User: The target is a STAS/SEC14 domain-containing protein from Bacillota: MVKYQGKNSNYQLNVDKVKKVFHAQASGFFSEEDGASFLKDYDAITKTFPSKDYALVIDAAELKPSSPAVANMLGTLLQRYMEVPFKSRFLVTQGNIVTISQFKRLGKEIPGWTESVQYVDNFDDALKGI
The starting binder is a nanobody: QVKLQESGGGLVQPGGSLRLSCASSVPVSRMINMGWYRQAPGKQRELVAGIWDDGYTIYADSVKGRFTISRDDAKNTVFLQMNSLTTEDTAVYYCNALLVRGGELYEYWGQGTQVTVSS

Structure prediction before any mutation:
């Protein structure tokens, strides 16, 4: 498990080997430094397990909308979520409509995003779809 | 510090149209997102329409095809054009803005404008 605490943000990256879930949880308002740290930690941890047997759960339930600079980094991250060959992909939104629209806005530019990422309300709904 | 003032609400018959305006005390071009929310009596406040700083728009399913959000940077104003109104659109409509300043996210709300759709 990787844990990070920024000034106005936090994230954790967890590999659940029993459920075969990679849980990427991000909360709060990310700075550029926070986004850069997330990208680095994501790239490192996804090399440590057989990702094609795992579901990706992107947990944005508590994630606030990004600044323009951080939104560009989020676009890069969405592309990397698609480049790692996960078995399935879920986005947990918890009804945060403005943040959801940012993912949709950025995801429309990422090949495969719209077709493969399932938007769900909570983590338990993502588990049911695995 | 940021003031948002809604106008253009009122009474209208079903099938009618209204145009809401939200004037901002600071340039709307500085906002990363602006939008319209509504709250009917006894219901939760819900998003109606939003517009991002790059012009990307989002609408609630209940208003798609009937409502249009737009932004006029020269007038420091965001508009909501509401067509084909039904009684289900009766609510107080609130302007919302998101501003990034000093590495912090700030959210601002207007005081609201009443829209009533009635025969």
């Amino acid at each position: 498990m990787v844990k990070y605490q920024g000034k106005n943000s936090n994230y954790q990256l967890n590999v659940d080997k029993v459920k075969k879930v990679f849980h990427a949880q991000a909360s709060g308002f990310f700075s550029e430094e926070d986004g850069a740290s997330f990208l680095k930690d994501y790239d490192a941890i996804t090399k440590t397990f057989p990702s094609k047997d795992y579901a990706l759960v992107i947990d944005a339930a508590e994630l606030k909308p990004s600044s323009p600079a951080v939104a560009n980094m989020l676009g890069t991250l969405l592309q990397r979520y698609m480049e790692v060959p996960f078995k399935s992909r879920f986005l947990v939104t918890q009804g945060n409509i403005v943040t959801i629209s940012q993912f949709k806005r950025l995801g429309k530019e990422i090949p495969g995003w719209t077709e493969s990422v399932q938007y769900v309300d909570n983590f338990d709904d993502a588990l049911k779809g695995i | 510090q940021v003031k948002l003032q809604e106008s253009g609400g009122g009474l209208v018959q079903p099938g009618g149209s209204l145009r809401l305006s939200c004037a901002s005390s600071v340039p709307v071009s500085r906002m990363i997102n602006m939008g319209w929310y509504r709250q009917a009596p006894g219901k939760q406040r819900e998003l109606v329409a939003g517009i991002w700083d790059d012009g990307y728009t989002i609408y609630a399913d209940s208003v798609k095809g009937r409502f249009t959000i737009s932004r006029d940077d020269a007038k420091n104003t965001v508009f909501l054009q509401m067509n084909s109104l039904t009684t289900e659109d009766t609510a107080v409509y609130y302007c919302n803005a998101l501003l990034v300043r000093g590495g912090e996210l700030y959210e601002y709300w207007g005081q609201g404008t009443q829209v009533t759709v009635s025969s």
Where do they meet?

Expert: The site combines target loops, including Lys7, Asn8, Phe29 and Lys64 to Ser67, with helical residues at Pro68 and between Ile97 and Lys108. The nanobody's CDR3 faces the loops, while CDR2 mostly faces the helical stretch. Numbering is sequential along each chain, not by an antibody scheme. All structures and binding effects here are computed and would need experiments to confirm them.

User: What happens with aspartate in place of Asn33, a CDR1 residue that grazes the target's Val98?

Expert: Predicted binding is weaker, and the mutant has no reliable pose. A charge beside a hydrophobic valine may be costly.

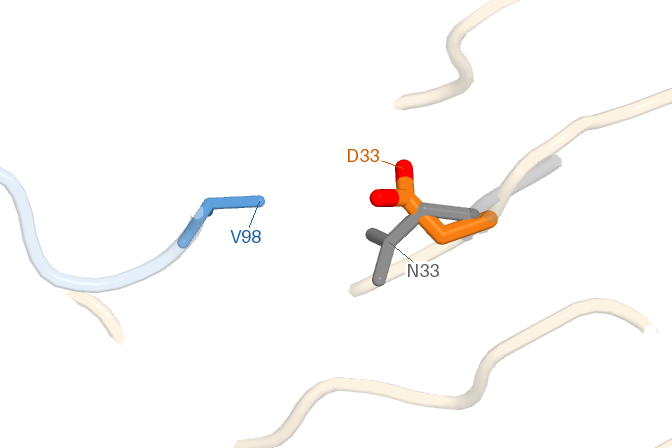
Aspartate (orange) in place of Asn33 (gray), overlaid on the starting pose near target Val98 (blue). Here and below, any dashes link polar atoms that lie close in one sampled model; the text counts only contacts that most of the models share.

User: Leu105 in CDR3 rests against the target's Phe29 and Lys64. What about aspartate there?

Expert: The modelled interaction gets weaker, with no trustworthy placement. Aspartate could in principle pair with the lysine, but probably cannot replace leucine's nonpolar contact with the ring.

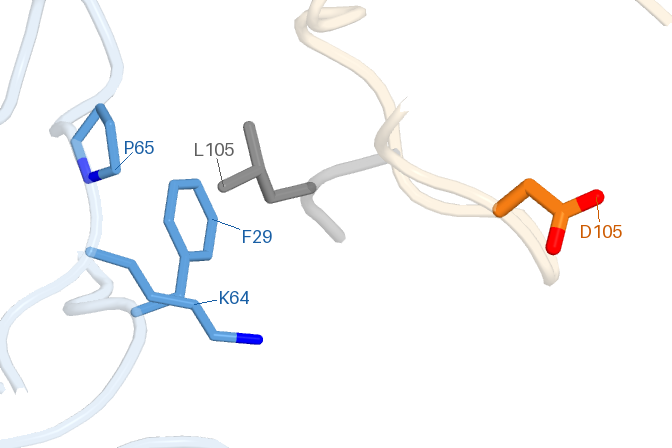
Aspartate in place of Leu105, overlaid near target Phe29, Lys64 and Pro65.

User: Asp54 in CDR2 forms a salt bridge with the target's Arg105. How does glutamate in its place fare?

Expert: It is predicted to be deleterious, and the pose is uncertain. The charge is unchanged, so the extra length may matter.

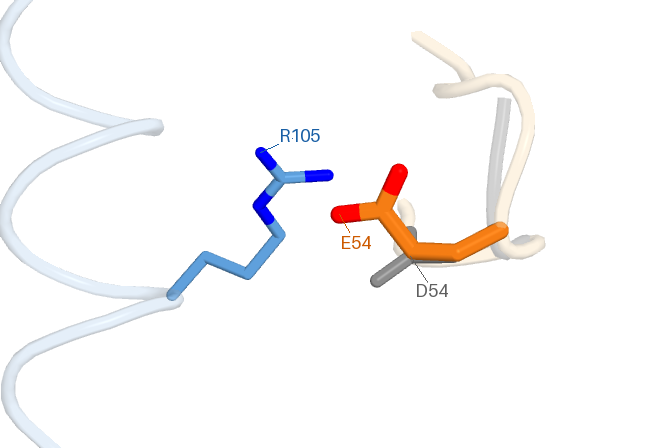
Glutamate in place of Asp54, overlaid near target Arg105.

User: And serine in place of Asp54, with isoleucine in place of Val100, which lies against the target's Phe29 and Ser67 from CDR3?

Expert: This mutant is a poorer predicted binder, without a dependable pose. Either the missing charge or the added bulk could be responsible.

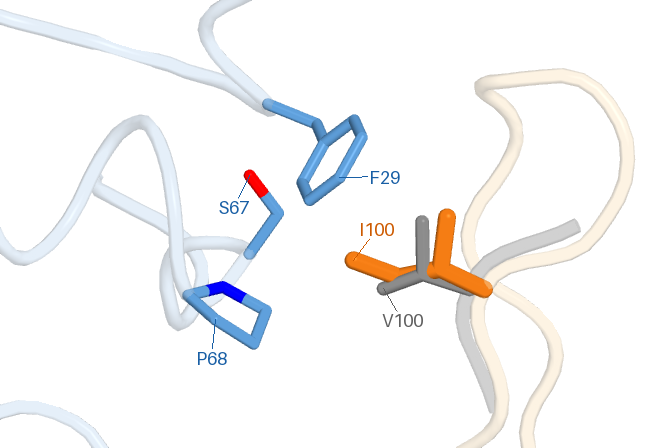
Isoleucine in place of Val100, overlaid near target Phe29, Ser67 and Pro68.

User: Ile32 in CDR1 brushes the target's Ser66 and Pro68. What about proline there, plus histidine in place of Asn33?

Expert: Predicted binding is weaker, and the binder cannot be placed with confidence. Proline restricts the backbone and histidine adds bulk, but the pair does not separate these effects.

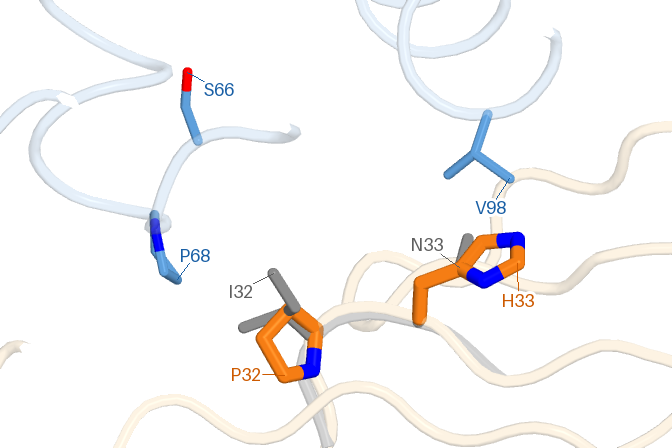
Proline and histidine in place of Ile32 and Asn33, overlaid near target Ser66, Pro68 and Val98.

User: The binder's Leu98, in CDR3, sits against the target's Pro65. What does glutamine do there?

Expert: The modelled interaction gets weaker, leaving the pose in doubt. A polar amide is probably a poor partner for proline's nonpolar ring.

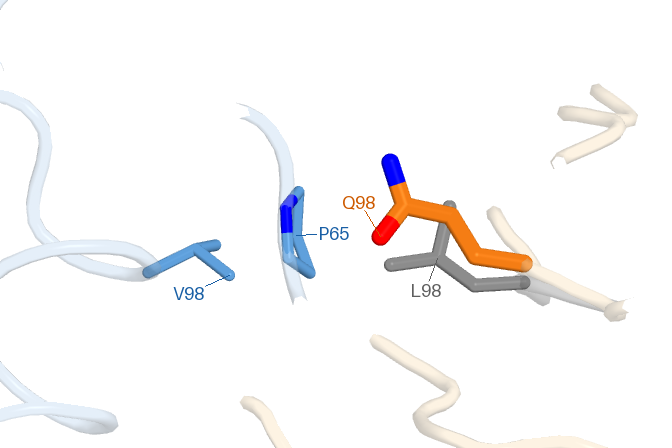
Glutamine in place of Leu98, with target Pro65 and Val98.

User: Trp52 in CDR2 contacts the target's Pro65, Val98, Gln102 and Arg105, and hydrogen-bonds to its Ser101. What about asparagine there, with threonine in place of Ile32?

Expert: The pair is predicted to be deleterious, and no convincing pose emerges. Asparagine is unlikely to span the indole's surface, though threonine may contribute too.

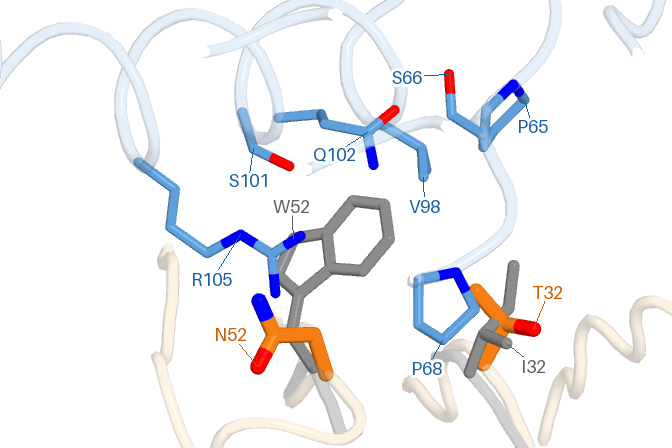
Asparagine and threonine in place of Trp52 and Ile32, overlaid near target Pro65, Val98, Ser101 and Arg105.

User: Asp53 in CDR2 also forms a salt bridge with the target's Arg105. What if it becomes serine?

Expert: That gives a poorer predicted binder with an unreliable pose. Serine is both uncharged and smaller, and this result cannot tell which matters.

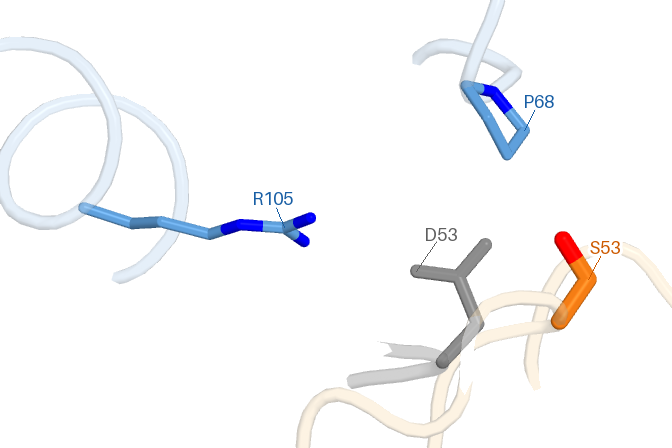
Serine in place of Asp53, with target Pro68 and Arg105.

User: And methionine in place of Asp54, the arginine's other partner?

Expert: Predicted binding is weaker, again without a settled pose. Together with glutamate, this suggests the position prefers a side chain both short and acidic.

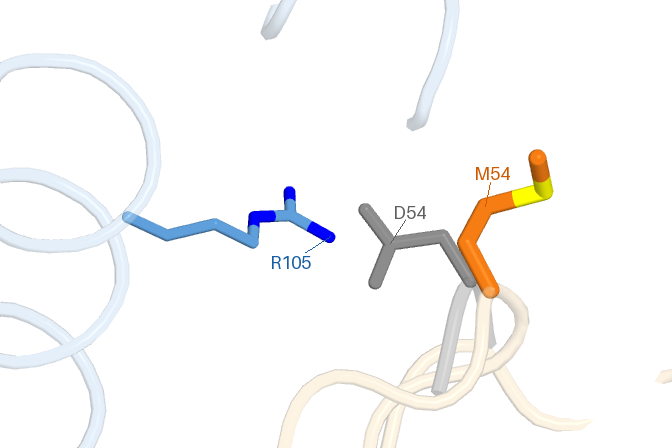
Methionine in place of Asp54, overlaid near target Arg105.

User: Tyr56 in CDR2 leans on the target's Arg105. What about glycine there, with serine in place of Ile32?

Expert: The modelled interaction gets weaker, and the placement is uncertain. Aromatic rings often stack against arginine, so losing this one may hurt, but the serine's share is unknown.

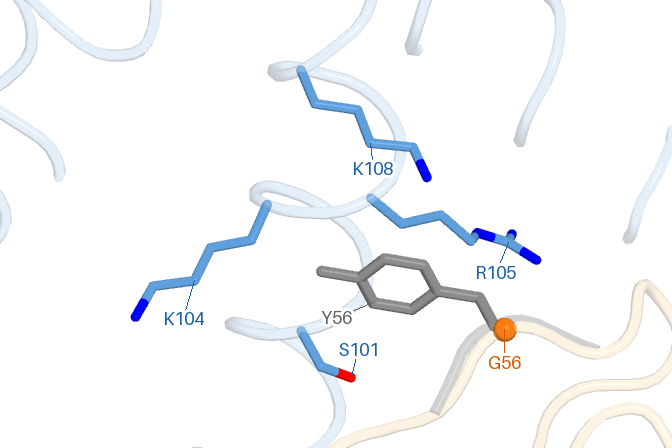
Glycine in place of Tyr56, overlaid near target Ser101, Lys104, Arg105 and Lys108.

User: What about proline in place of Ile32 alone, beside the target's Ser66 and Pro68?

Expert: It is predicted to be deleterious and yields no credible pose. Proline could therefore account for the earlier result with histidine, perhaps by distorting CDR1.

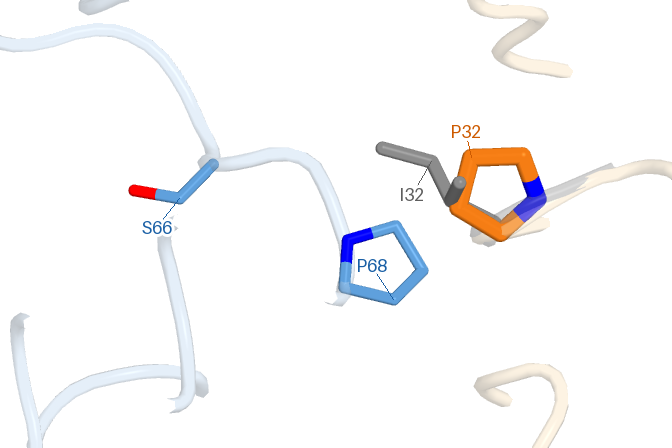
Proline in place of Ile32, overlaid near target Ser66 and Pro68.

User: Gly103 in CDR3 only skims the target's Asn8 and Phe29. How does serine do there?

Expert: Predicted binding is stronger, and this mutant replaces the starting design as the current lead. Serine keeps those faint contacts and adds one with the target's Lys7. That hardly explains the gain, though serine may steady the loop.

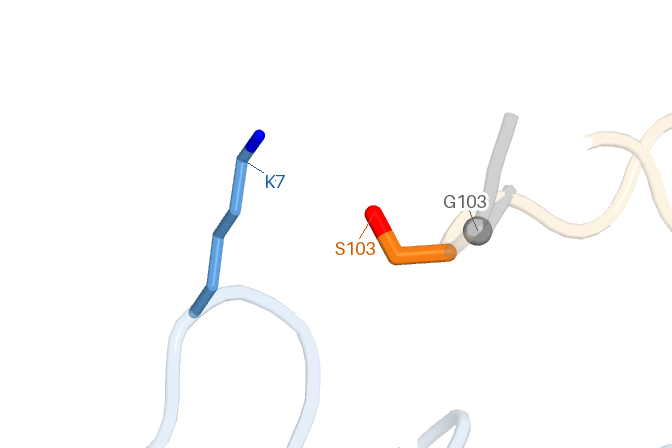
Serine in place of Gly103, with target Lys7.

User: On that lead, what about glutamine in place of Asp53, the partner of target Arg105, and asparagine in place of Ile58, a CDR2 residue against target Ile97 and Ser101?

Expert: The modelled interaction gets much stronger, and both mutations join the current lead. Gln53 gives up the salt bridge and just reaches the target's Pro68. Asn58 leaves Ile97 but lies against Ser101 and hydrogen-bonds to it, while the binder's Trp52 also nestles against that serine. Neither mutation can be credited alone, but the bridge from position 53 appears dispensable here.

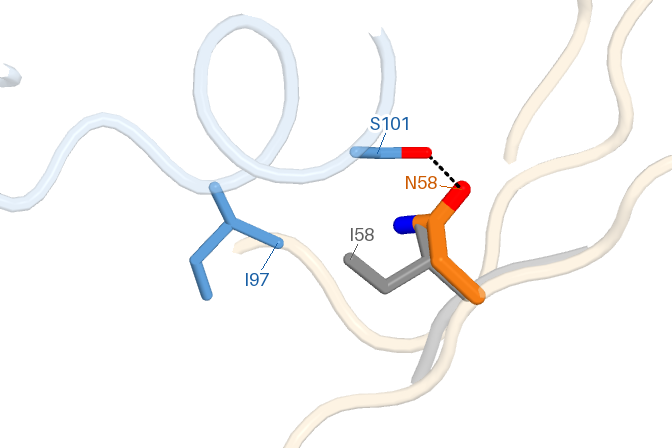
Asparagine in place of Ile58, with target Ile97 and Ser101.

User: What about phenylalanine in place of Trp52 and serine in place of Tyr56? The tryptophan reaches from the target's Pro65 to its Arg105, and the tyrosine now touches target Arg105 and Lys108.

Expert: This is a far poorer predicted binder, with no reliable pose, so the current lead stays. Phenylalanine cannot make the hydrogen bond to the target's Ser101, and serine has no ring. Either loss could matter.

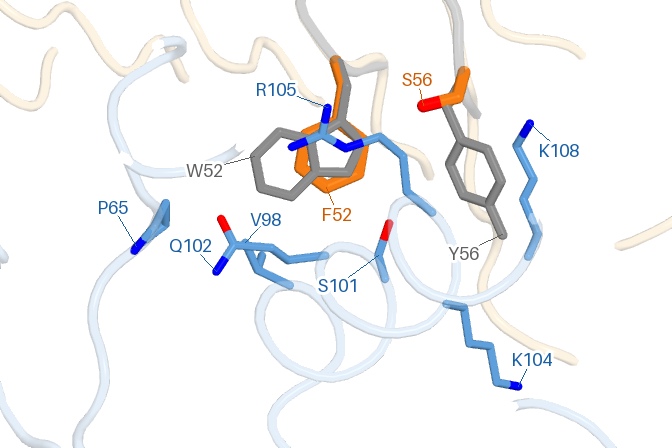
Phenylalanine and serine in place of Trp52 and Tyr56, overlaid near target Pro65, Val98, Ser101, Arg105 and Lys108.

User: Asn58 hydrogen-bonds to the target's Ser101. What happens with phenylalanine in its place?

Expert: Predicted binding is much stronger, making this the current lead. The ring covers the target's Ile97, Val98 and Ser101. Burying that largely nonpolar patch probably outweighs losing both asparagine's hydrogen bond and Trp52's extra packing on the serine.

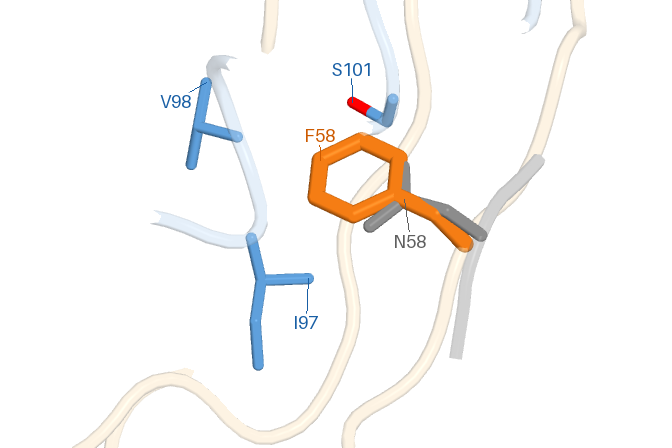
Phenylalanine in place of Asn58, with target Ile97, Val98 and Ser101.

User: The backbone of the binder's Ser103 now hydrogen-bonds to the target's Asn8. What about threonine there?

Expert: The mutation is predicted to be neutral, and the current lead keeps serine. Threonine makes the same backbone bond, so its extra methyl seems to add little.

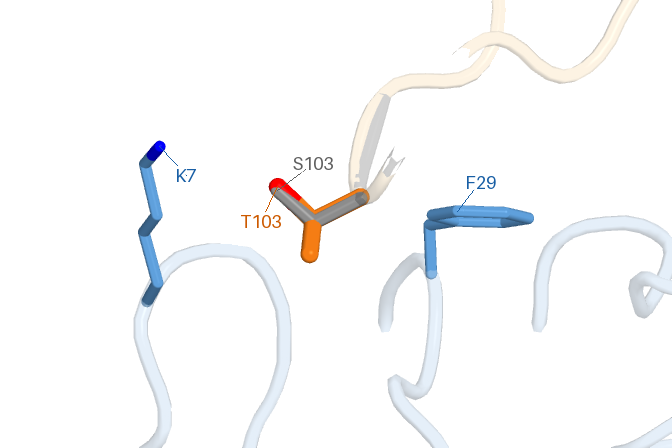
Threonine in place of Ser103, with target Lys7 and Phe29.

User: Which design is best overall?

Expert: The one carrying Gln53, Phe58 and Ser103, a far better predicted binder than the start, with a confidently modelled interface: QVKLQESGGGLVQPGGSLRLSCASSVPVSRMINMGWYRQAPGKQRELVAGIWQDGYTFYADSVKGRFTISRDDAKNTVFLQMNSLTTEDTAVYYCNALLVRGSELYEYWGQGTQVTVSS

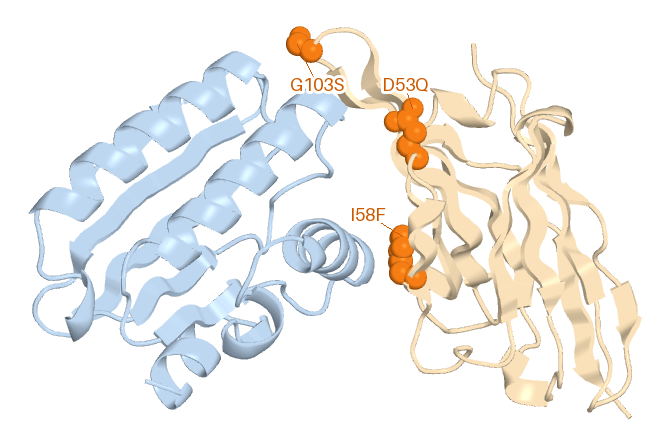
The final complex, with the target pale blue, the binder pale orange and the changed side chains as orange spheres.

User: What does this target want from a binder?

Expert: On the helical side, the predictions favor an aromatic CDR2. Phe58 covers the target's Ile97 and Val98, with framework Leu47 also against Ile97. Trp52 spreads across the site and hydrogen-bonds to target Ser101, and Tyr56 lies along target Arg105 and Lys108, although these two are only ever mutated in pairs. Short, acidic Asp54 pairs with that arginine, while position 53 can be glutamine.

On the loop side, they favor nonpolar contacts: the binder's Ile32 and Leu98 against target Pro65, and its Val100 and Leu105 against target Phe29. The binder's Glu104, never varied, engages target Lys7 and Asn8, and serine or threonine suits position 103.

They argue against proline at binder position 32, aspartate at 33 or 105, serine at 53, glutamate or methionine at 54, glutamine at 98, and shrinking the CDR2 aromatics.